The starting design is a 117-residue nanobody (VHH) directed at a DUF2007 domain-containing protein from Gammaproteobacteria.

Target sequence: MALITIAKLHDMTLAQLVRMKFEIEDIPVHLGSEGFASLLGAETGFSALRIQVPEAFEARARAVFDELMAQIDSA

Starting design: QVQLQESGGGLVQPGGSLRLSCAASGSISGIRIMGWYRQAPGKQRELVAAIIRSGVPLYADSVKGRFTISRDNAKNTVYLQMNSLKPEDTAVYYCTAYDSETGENYWGQGTQVTVSS

Predicted complex (target, then binder):
């Protein structure tokens, strides 16, 4: 099953929050890092965290993601 | 700058309860998420619970049904009520805050929670 990236986030806490939300909604999710080899160095100021889901879940995942971001912004 | 002050940790028996507090002060207008990470010896830091400024709580599976996160907007304080504590909950608990306007995270100094007979 192919994974697709629906968002890139630059904060671990925000990315983990998205993962927790997707788990509640029963959406399989993977947090991928850009430049995996460079991440081993611990000084990767250019790293992003990819929110990745199976292709079959794209529409649901984007809807849930957008709703969560709106909730964060509306507070 | 944002300052986070944790309190409420300690030693407790299995099955016991503790309540952690985290007060935020400083330039807090952009803080949209507050929460708790924990780190046990030899393990990676993990997000345990978070609450969006609107009041929506989220939890790690390992603590669902046992921990409750809440907030007091008047005091800019979040709480973690930890019930039915288990030895595997032993860790240093860190309050965290995320400023969605700047993308910055802030961390407290940590408070030790020890669950032991």

All structures and mutational effects come from modelling and interface scoring, with no experimental measurement. Numbering runs sequentially along each chain and follows no antibody scheme.

The nanobody sits on a mostly helical surface. Its I33 (CDR1), L47 (framework), I52 and L58 (CDR2) together cover target Q16, L17, M20, K21 and I72, while its R32 (CDR1) and R53 (CDR2) rest on target A75. Framework Y37 and CDR3 residues Y98 and N105 meet the target around D11, T13 and L14. Binder D61 lies near the like-charged target E23.

## Variant 1: N105S

Binder N105 hydrogen-bonds to target D11 and T13. With serine in its place, predicted binding is improved, and this becomes the best design so far. S105 keeps both partners and adds a backbone hydrogen bond to D11, perhaps because a shorter side chain lets the loop approach. Elsewhere, binder Y37 shifts its hydrogen bond from target T13 to the M12 backbone, and binder D61 leaves the vicinity of target E23.

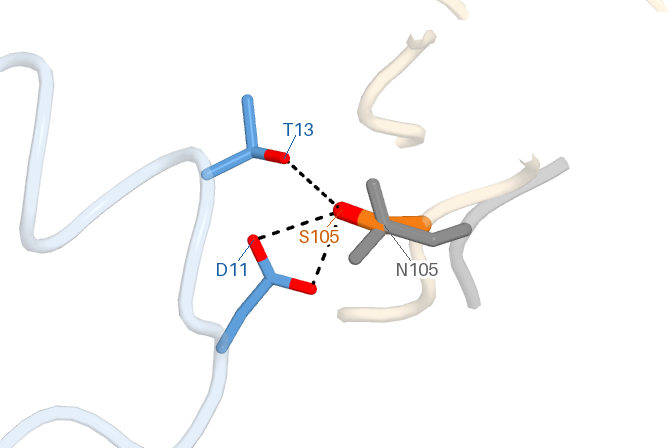
N105S with target D11 and T13, showing the old side chain in gray, the new one in orange and target residues in blue. These views use one predicted model apiece and draw its polar contacts as dashes; the text goes by what most predictions agree on, which may be fewer bonds.

## Variant 2: L58E and S105A

Binder L58 lies against target L17, M20, K21 and I24, and binder S105 bonds to target D11 and T13. The variant is far inferior by the score and cannot be placed reliably on the target. Either a charge on a largely hydrophobic patch or the missing serine hydroxyl could be responsible.

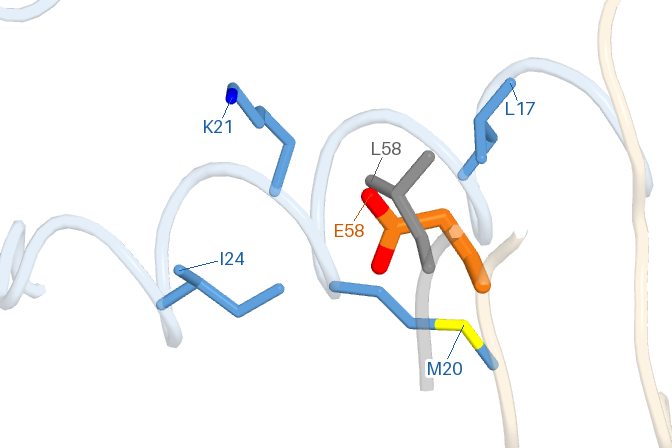
L58E with target L17, M20, K21 and I24.

## Variant 3: L58D and Y98W

Aspartate replaces the same leucine, and tryptophan replaces binder Y98, which rests on target D11 and L14. Predicted binding is sharply reduced, and no dependable complex emerges. A carboxylate probably suits the leucine's nonpolar surroundings poorly, although this variant alone cannot separate the mutations.

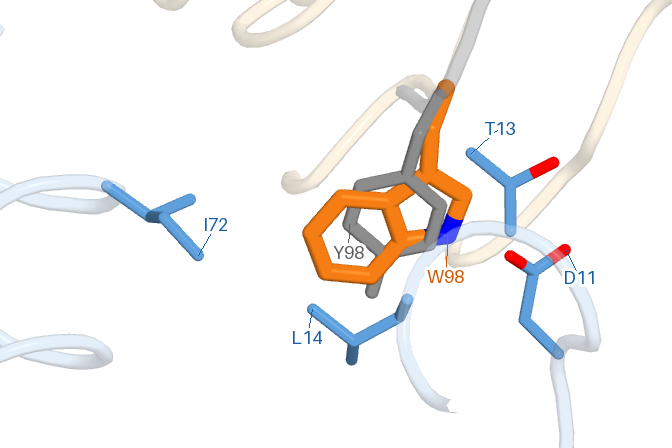
Y98W superimposed on the earlier design's pose, with target D11, T13, L14 and I72.

## Variant 4: T96N and S100H

In CDR3, T96 hydrogen-bonds to target T13, and S100 only grazes target I72 and D73. Predicted binding is essentially unchanged, so neither mutation is kept. N96 preserves the T13 bond, and H100 contacts I72 and bonds to D73. Losses elsewhere, including the backbone bond from binder S105, may offset these gains.

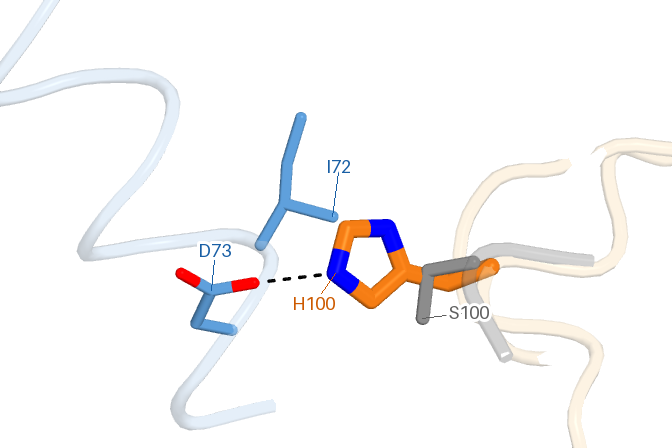
S100H with target I72 and D73.

## Variant 5: R32W and R53M

Binder R32 now lies against target I72 and hydrogen-bonds to the D73 backbone, while binder R53 touches target A75. Replacing both arginines gives a much poorer predicted binder with no well-defined position. The more hydrophobic side chains may be unable to engage the exposed backbone at the target's C-terminus.

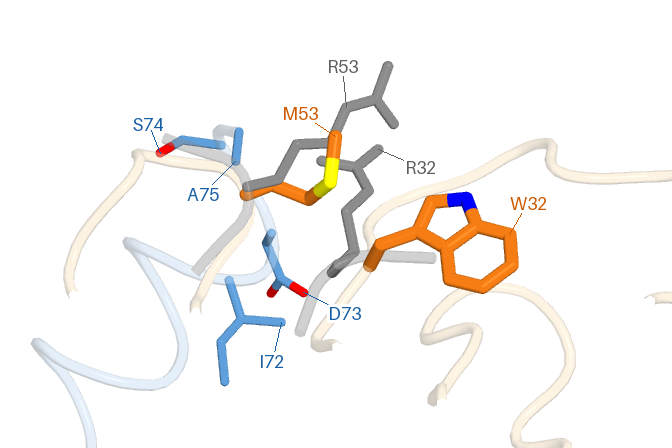
R32W and R53M with target I72, D73, S74 and A75.

## Variant 6: I52S and Y98R

Binder I52 contacts target Q71 and I72, and binder Y98 covers target D11 and L14. The pair is predicted to diminish binding greatly, leaving the complex unresolved. Each mutation trades a packing side chain for a more polar one, so either could contribute.

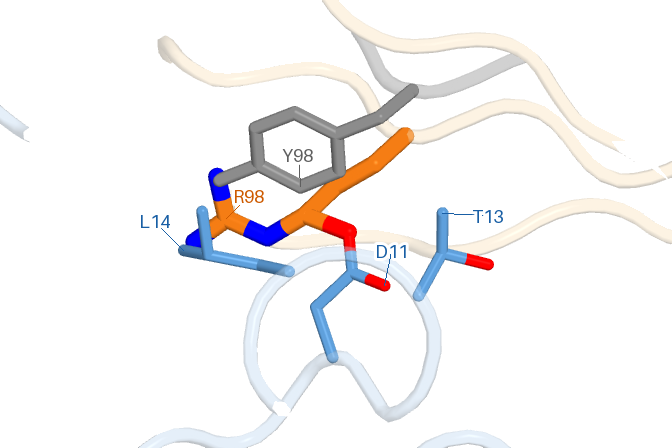
Y98R with target D11, T13 and L14.

## Variant 7: L58K and Y98F

Lysine replaces binder L58 on the target's L17–I24 stretch, and binder Y98, over target D11 and L14, loses its hydroxyl. By the score, the variant is far inferior, and its placement is uncertain. A positive charge beside hydrophobic residues and target K21 is a plausible cause, but Y98F may share the cost.

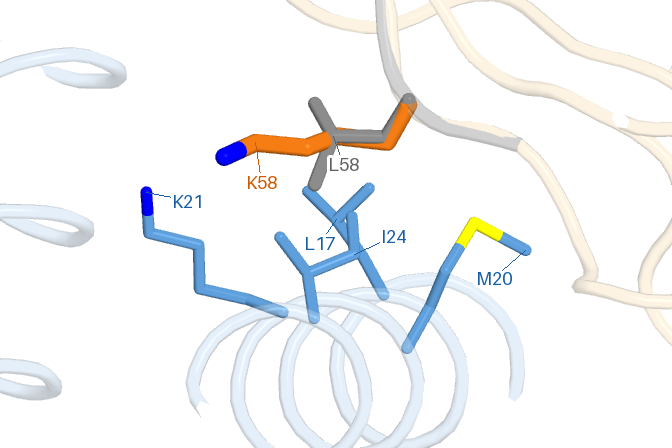
L58K superimposed on the earlier design's pose, with target L17, M20, K21 and I24.

## Variant 8: R32H

Only binder R32, which reaches target I72 and the D73 backbone, is changed. Predicted binding is greatly reduced, with no reliable docked arrangement. This isolates the importance of the arginine, whose reach and hydrogen-bond donors histidine probably cannot match.

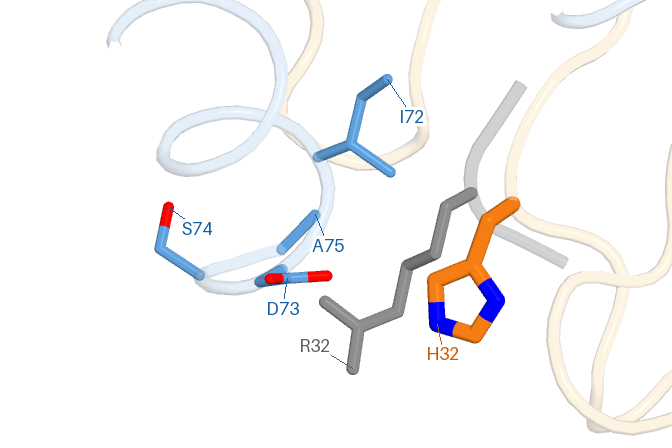
R32H with target I72, D73, S74 and A75.

## Variant 9: R32Q and S105H

These mutations alter the binder's hydrogen-bonding partners for the target D73 backbone and for target D11 and T13, respectively. The result is a far poorer predicted binder whose contacts cannot be assigned. Glutamine lacks arginine's length and charge, and histidine may crowd the serine's site.

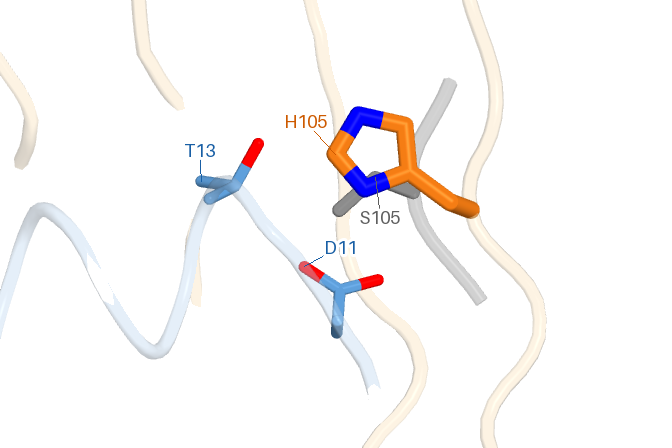
S105H with target D11 and T13.

## Variant 10: Y98W

Tryptophan alone replaces binder Y98 over target D11 and L14. The variant is about equal by the score and is not carried forward. W98 touches the same residues, and its tolerance here points to L58D as the main liability in variant 3.

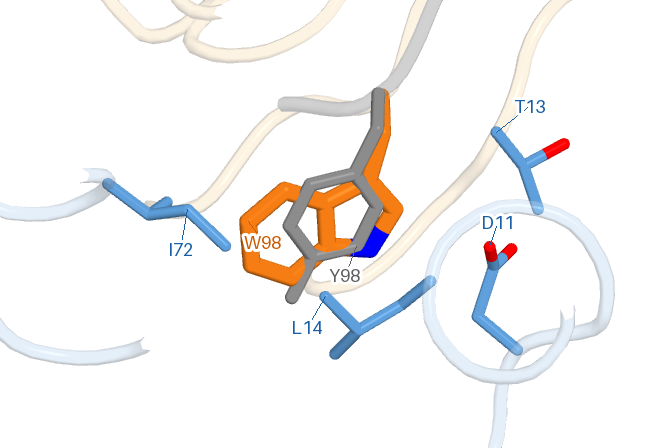
Y98W with target D11, T13, L14 and I72.

## Variant 11: Y98H and G103N

Binder Y98, on target D11 and L14, changes together with CDR3 residue G103, which skims D11. Predicted binding stays about level, and neither mutation is retained. H98 gives up L14 but hydrogen-bonds to D11, possibly an even exchange, while N103 only brushes the target.

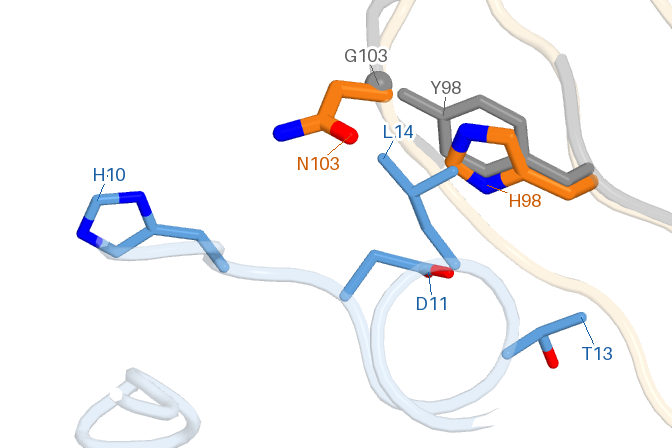
Y98H and G103N with target H10, D11, T13 and L14.

## Variant 12: I52L and E104S

Binder I52 sits against target Q71 and I72, and CDR3 residue E104 lightly touches target D11. The variant is superior by the score and becomes the best design so far. L52 contacts Q71 and S104 remains peripheral, so the contacts do not explain the gain. Removing a negative charge near D11 may help, but neither mutation is tested alone.

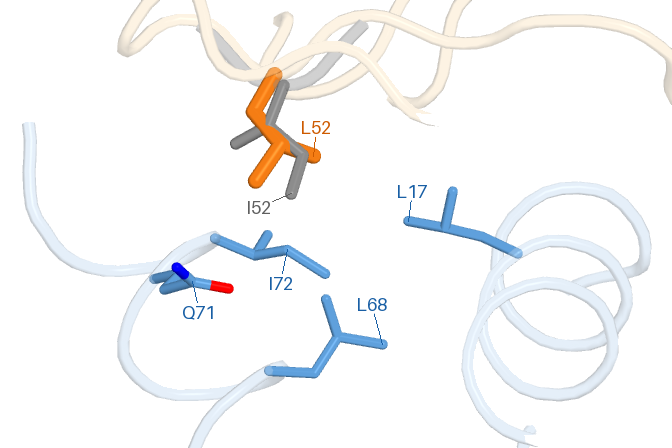
I52L with target L17, L68, Q71 and I72.

## Variant 13: L52V and Y98F

Binder L52, on target Q71, is shortened, and binder Y98, on target D11 and L14, becomes phenylalanine. Together they are predicted to diminish binding markedly. F98 keeps the ring's contacts, but V52 scarcely reaches the target, and binder R32 loses its bonds to the target I72 and D73 backbone. Valine may be too small to support this side of the interface, though an effect of Y98F cannot be excluded.

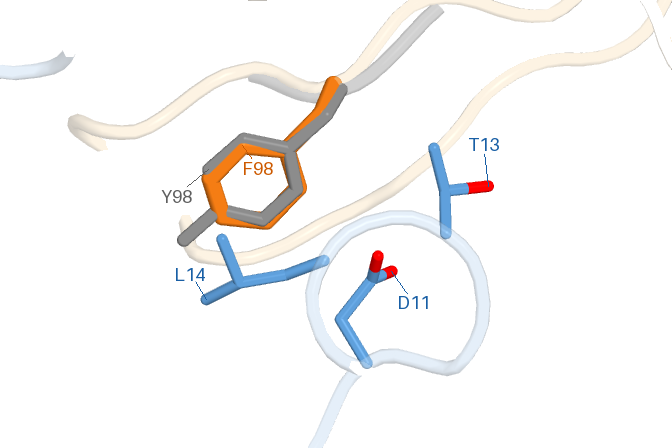
Y98F with target D11, T13 and L14.

## Variant 14: Y98R and S105R

Arginines replace binder Y98 and S105, which between them engage target D11, T13 and L14. Predicted binding is severely reduced, and the model finds no convincing fit. Despite the negative charge of D11, this site probably accommodates a ring and a small polar residue better than long cations.

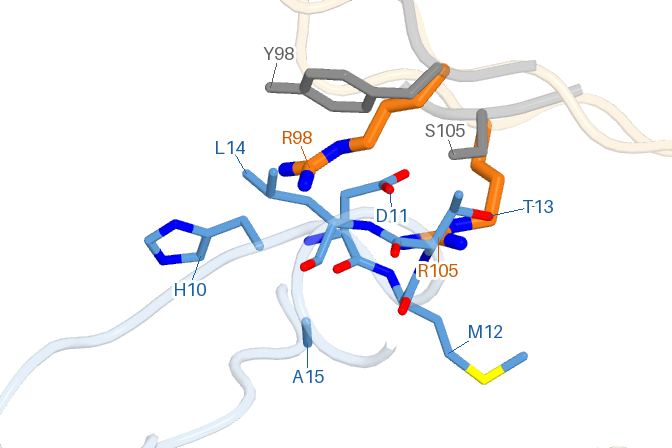
Y98R and S105R superimposed on the earlier design's pose, with target H10 through A15.

## Variant 15: S104V and S105D

Binder S104 grazes target D11, while binder S105 bonds to target D11 and T13. This variant is a poorer predicted binder. V104 makes no lasting contact, and D105 keeps a bond to T13 but loses those to D11, which likely repels it. Binder T96 also loses its bond to target T13.

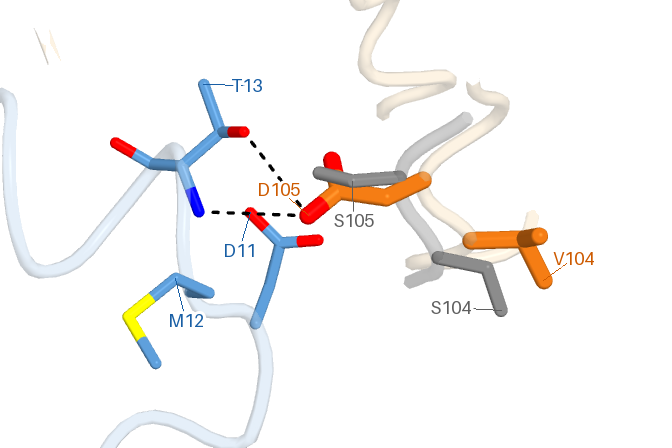
S104V and S105D with target D11, M12 and T13.

## Variant 16: S54I and Y98W

CDR2 residue S54 has no persistent target contact, and binder Y98 rests on target D11 and L14. The mutations are predicted to boost binding, and both enter the best design so far. I54 reaches target Q71 and S74, while W98 adds target I72 to its contacts. Because Y98W alone is neutral in an earlier background, the gain probably depends on I54, alone or with the tryptophan.

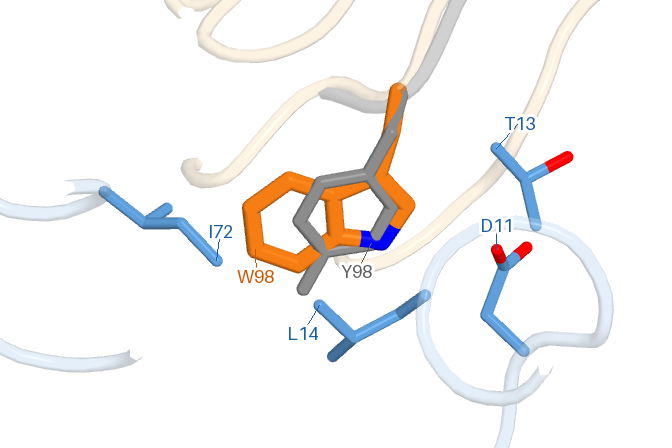
Y98W with target D11, T13, L14 and I72.

## Variant 17: V56I and L58M

In CDR2, V56 skims target Q71, and L58 contacts target L17, K21 and I24. The score is little changed, and the mutations are not kept. I56 settles against Q71 and M58 adds target M20 and L68, so broader contact does not by itself bring a predicted gain.

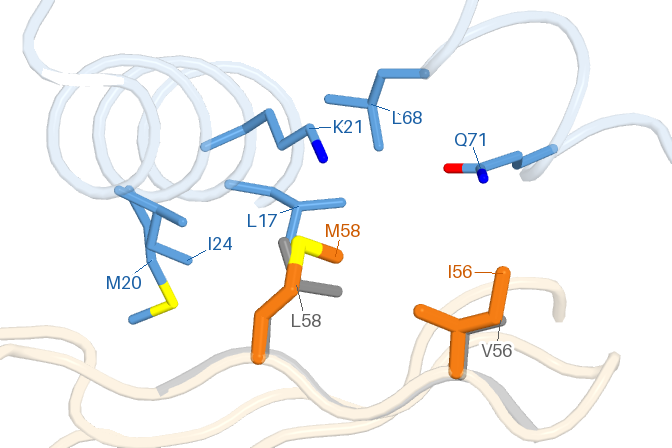
V56I and L58M with target L17, M20, K21, I24, L68 and Q71.

## Variant 18: I33K and L58M

Binder I33 lies on target L17 and I72, and binder L58 on target L17, K21 and I24. The variant is far inferior by the score and lacks a trustworthy binding mode. Since L58M is tolerated in variant 17, the likelier cause is lysine's charge between hydrophobic target residues.

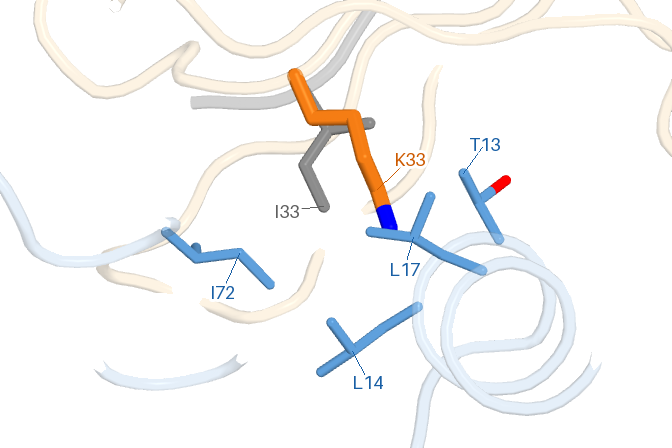
I33K superimposed on the earlier design's pose, with target T13, L14, L17 and I72.

## Variant 19: S100R

Binder S100 makes no stable target contact in the best design so far. With arginine there, predicted binding is about the same, and serine is retained. R100 forms a salt bridge with target D73, which may be too solvent-exposed to add much.

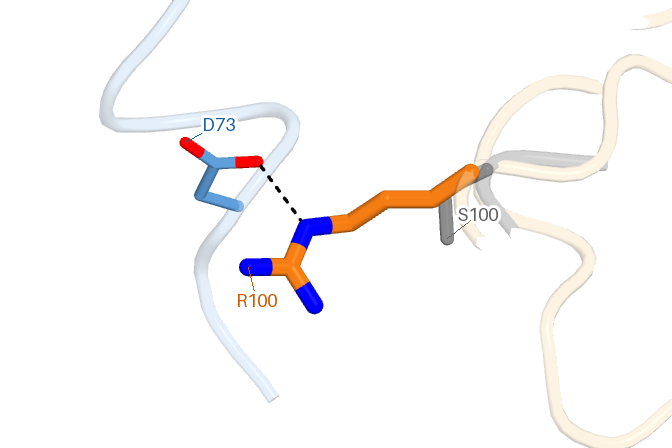
S100R with target D73.

## The final design and the target's preferences

The best design overall is variant 16, carrying I52L, S54I, Y98W, E104S and N105S. It is a far better predicted binder than the starting design, and its interface is modelled with confidence.

Final design: QVQLQESGGGLVQPGGSLRLSCAASGSISGIRIMGWYRQAPGKQRELVAAILRIGVPLYADSVKGRFTISRDNAKNTVYLQMNSLKPEDTAVYYCTAWDSETGSSYWGQGTQVTVSS

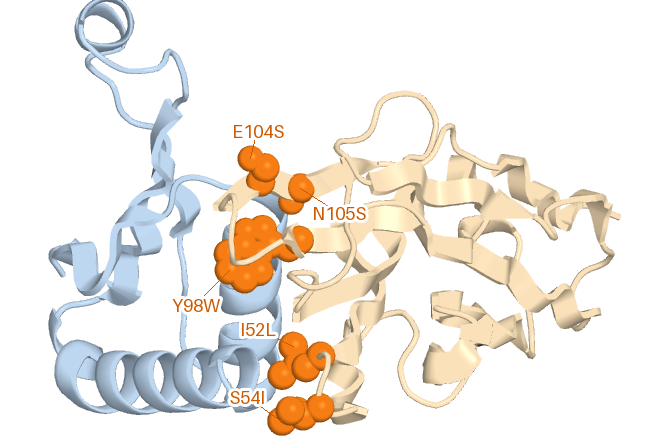
The final complex, with the target in pale blue, the binder in pale orange and side chains that differ from the start as orange spheres.

The predictions favor a hydrophobic center, with binder I33, L47 and L58 around target L17, and leucine or methionine at position 58. Beside it, they favor sizeable aliphatic residues at binder positions 52 and 54 against target Q71, and arginine at binder position 32 to bond with the backbone of target I72, D73 and S74. At the target's D11–L14 edge, they favor serine at binder position 105, a hydrogen-bonding residue at 96, and a ring bearing a polar group at 98 (tryptophan, tyrosine or histidine).

The predictions disfavor replacing binder R32. On the less direct evidence of paired mutations, they also disfavor charges at binder positions 33 and 58, small residues at 52, arginine at 98, and bulky or charged residues at 105. Added contacts from binder position 100 to target D73 bring no clear predicted benefit.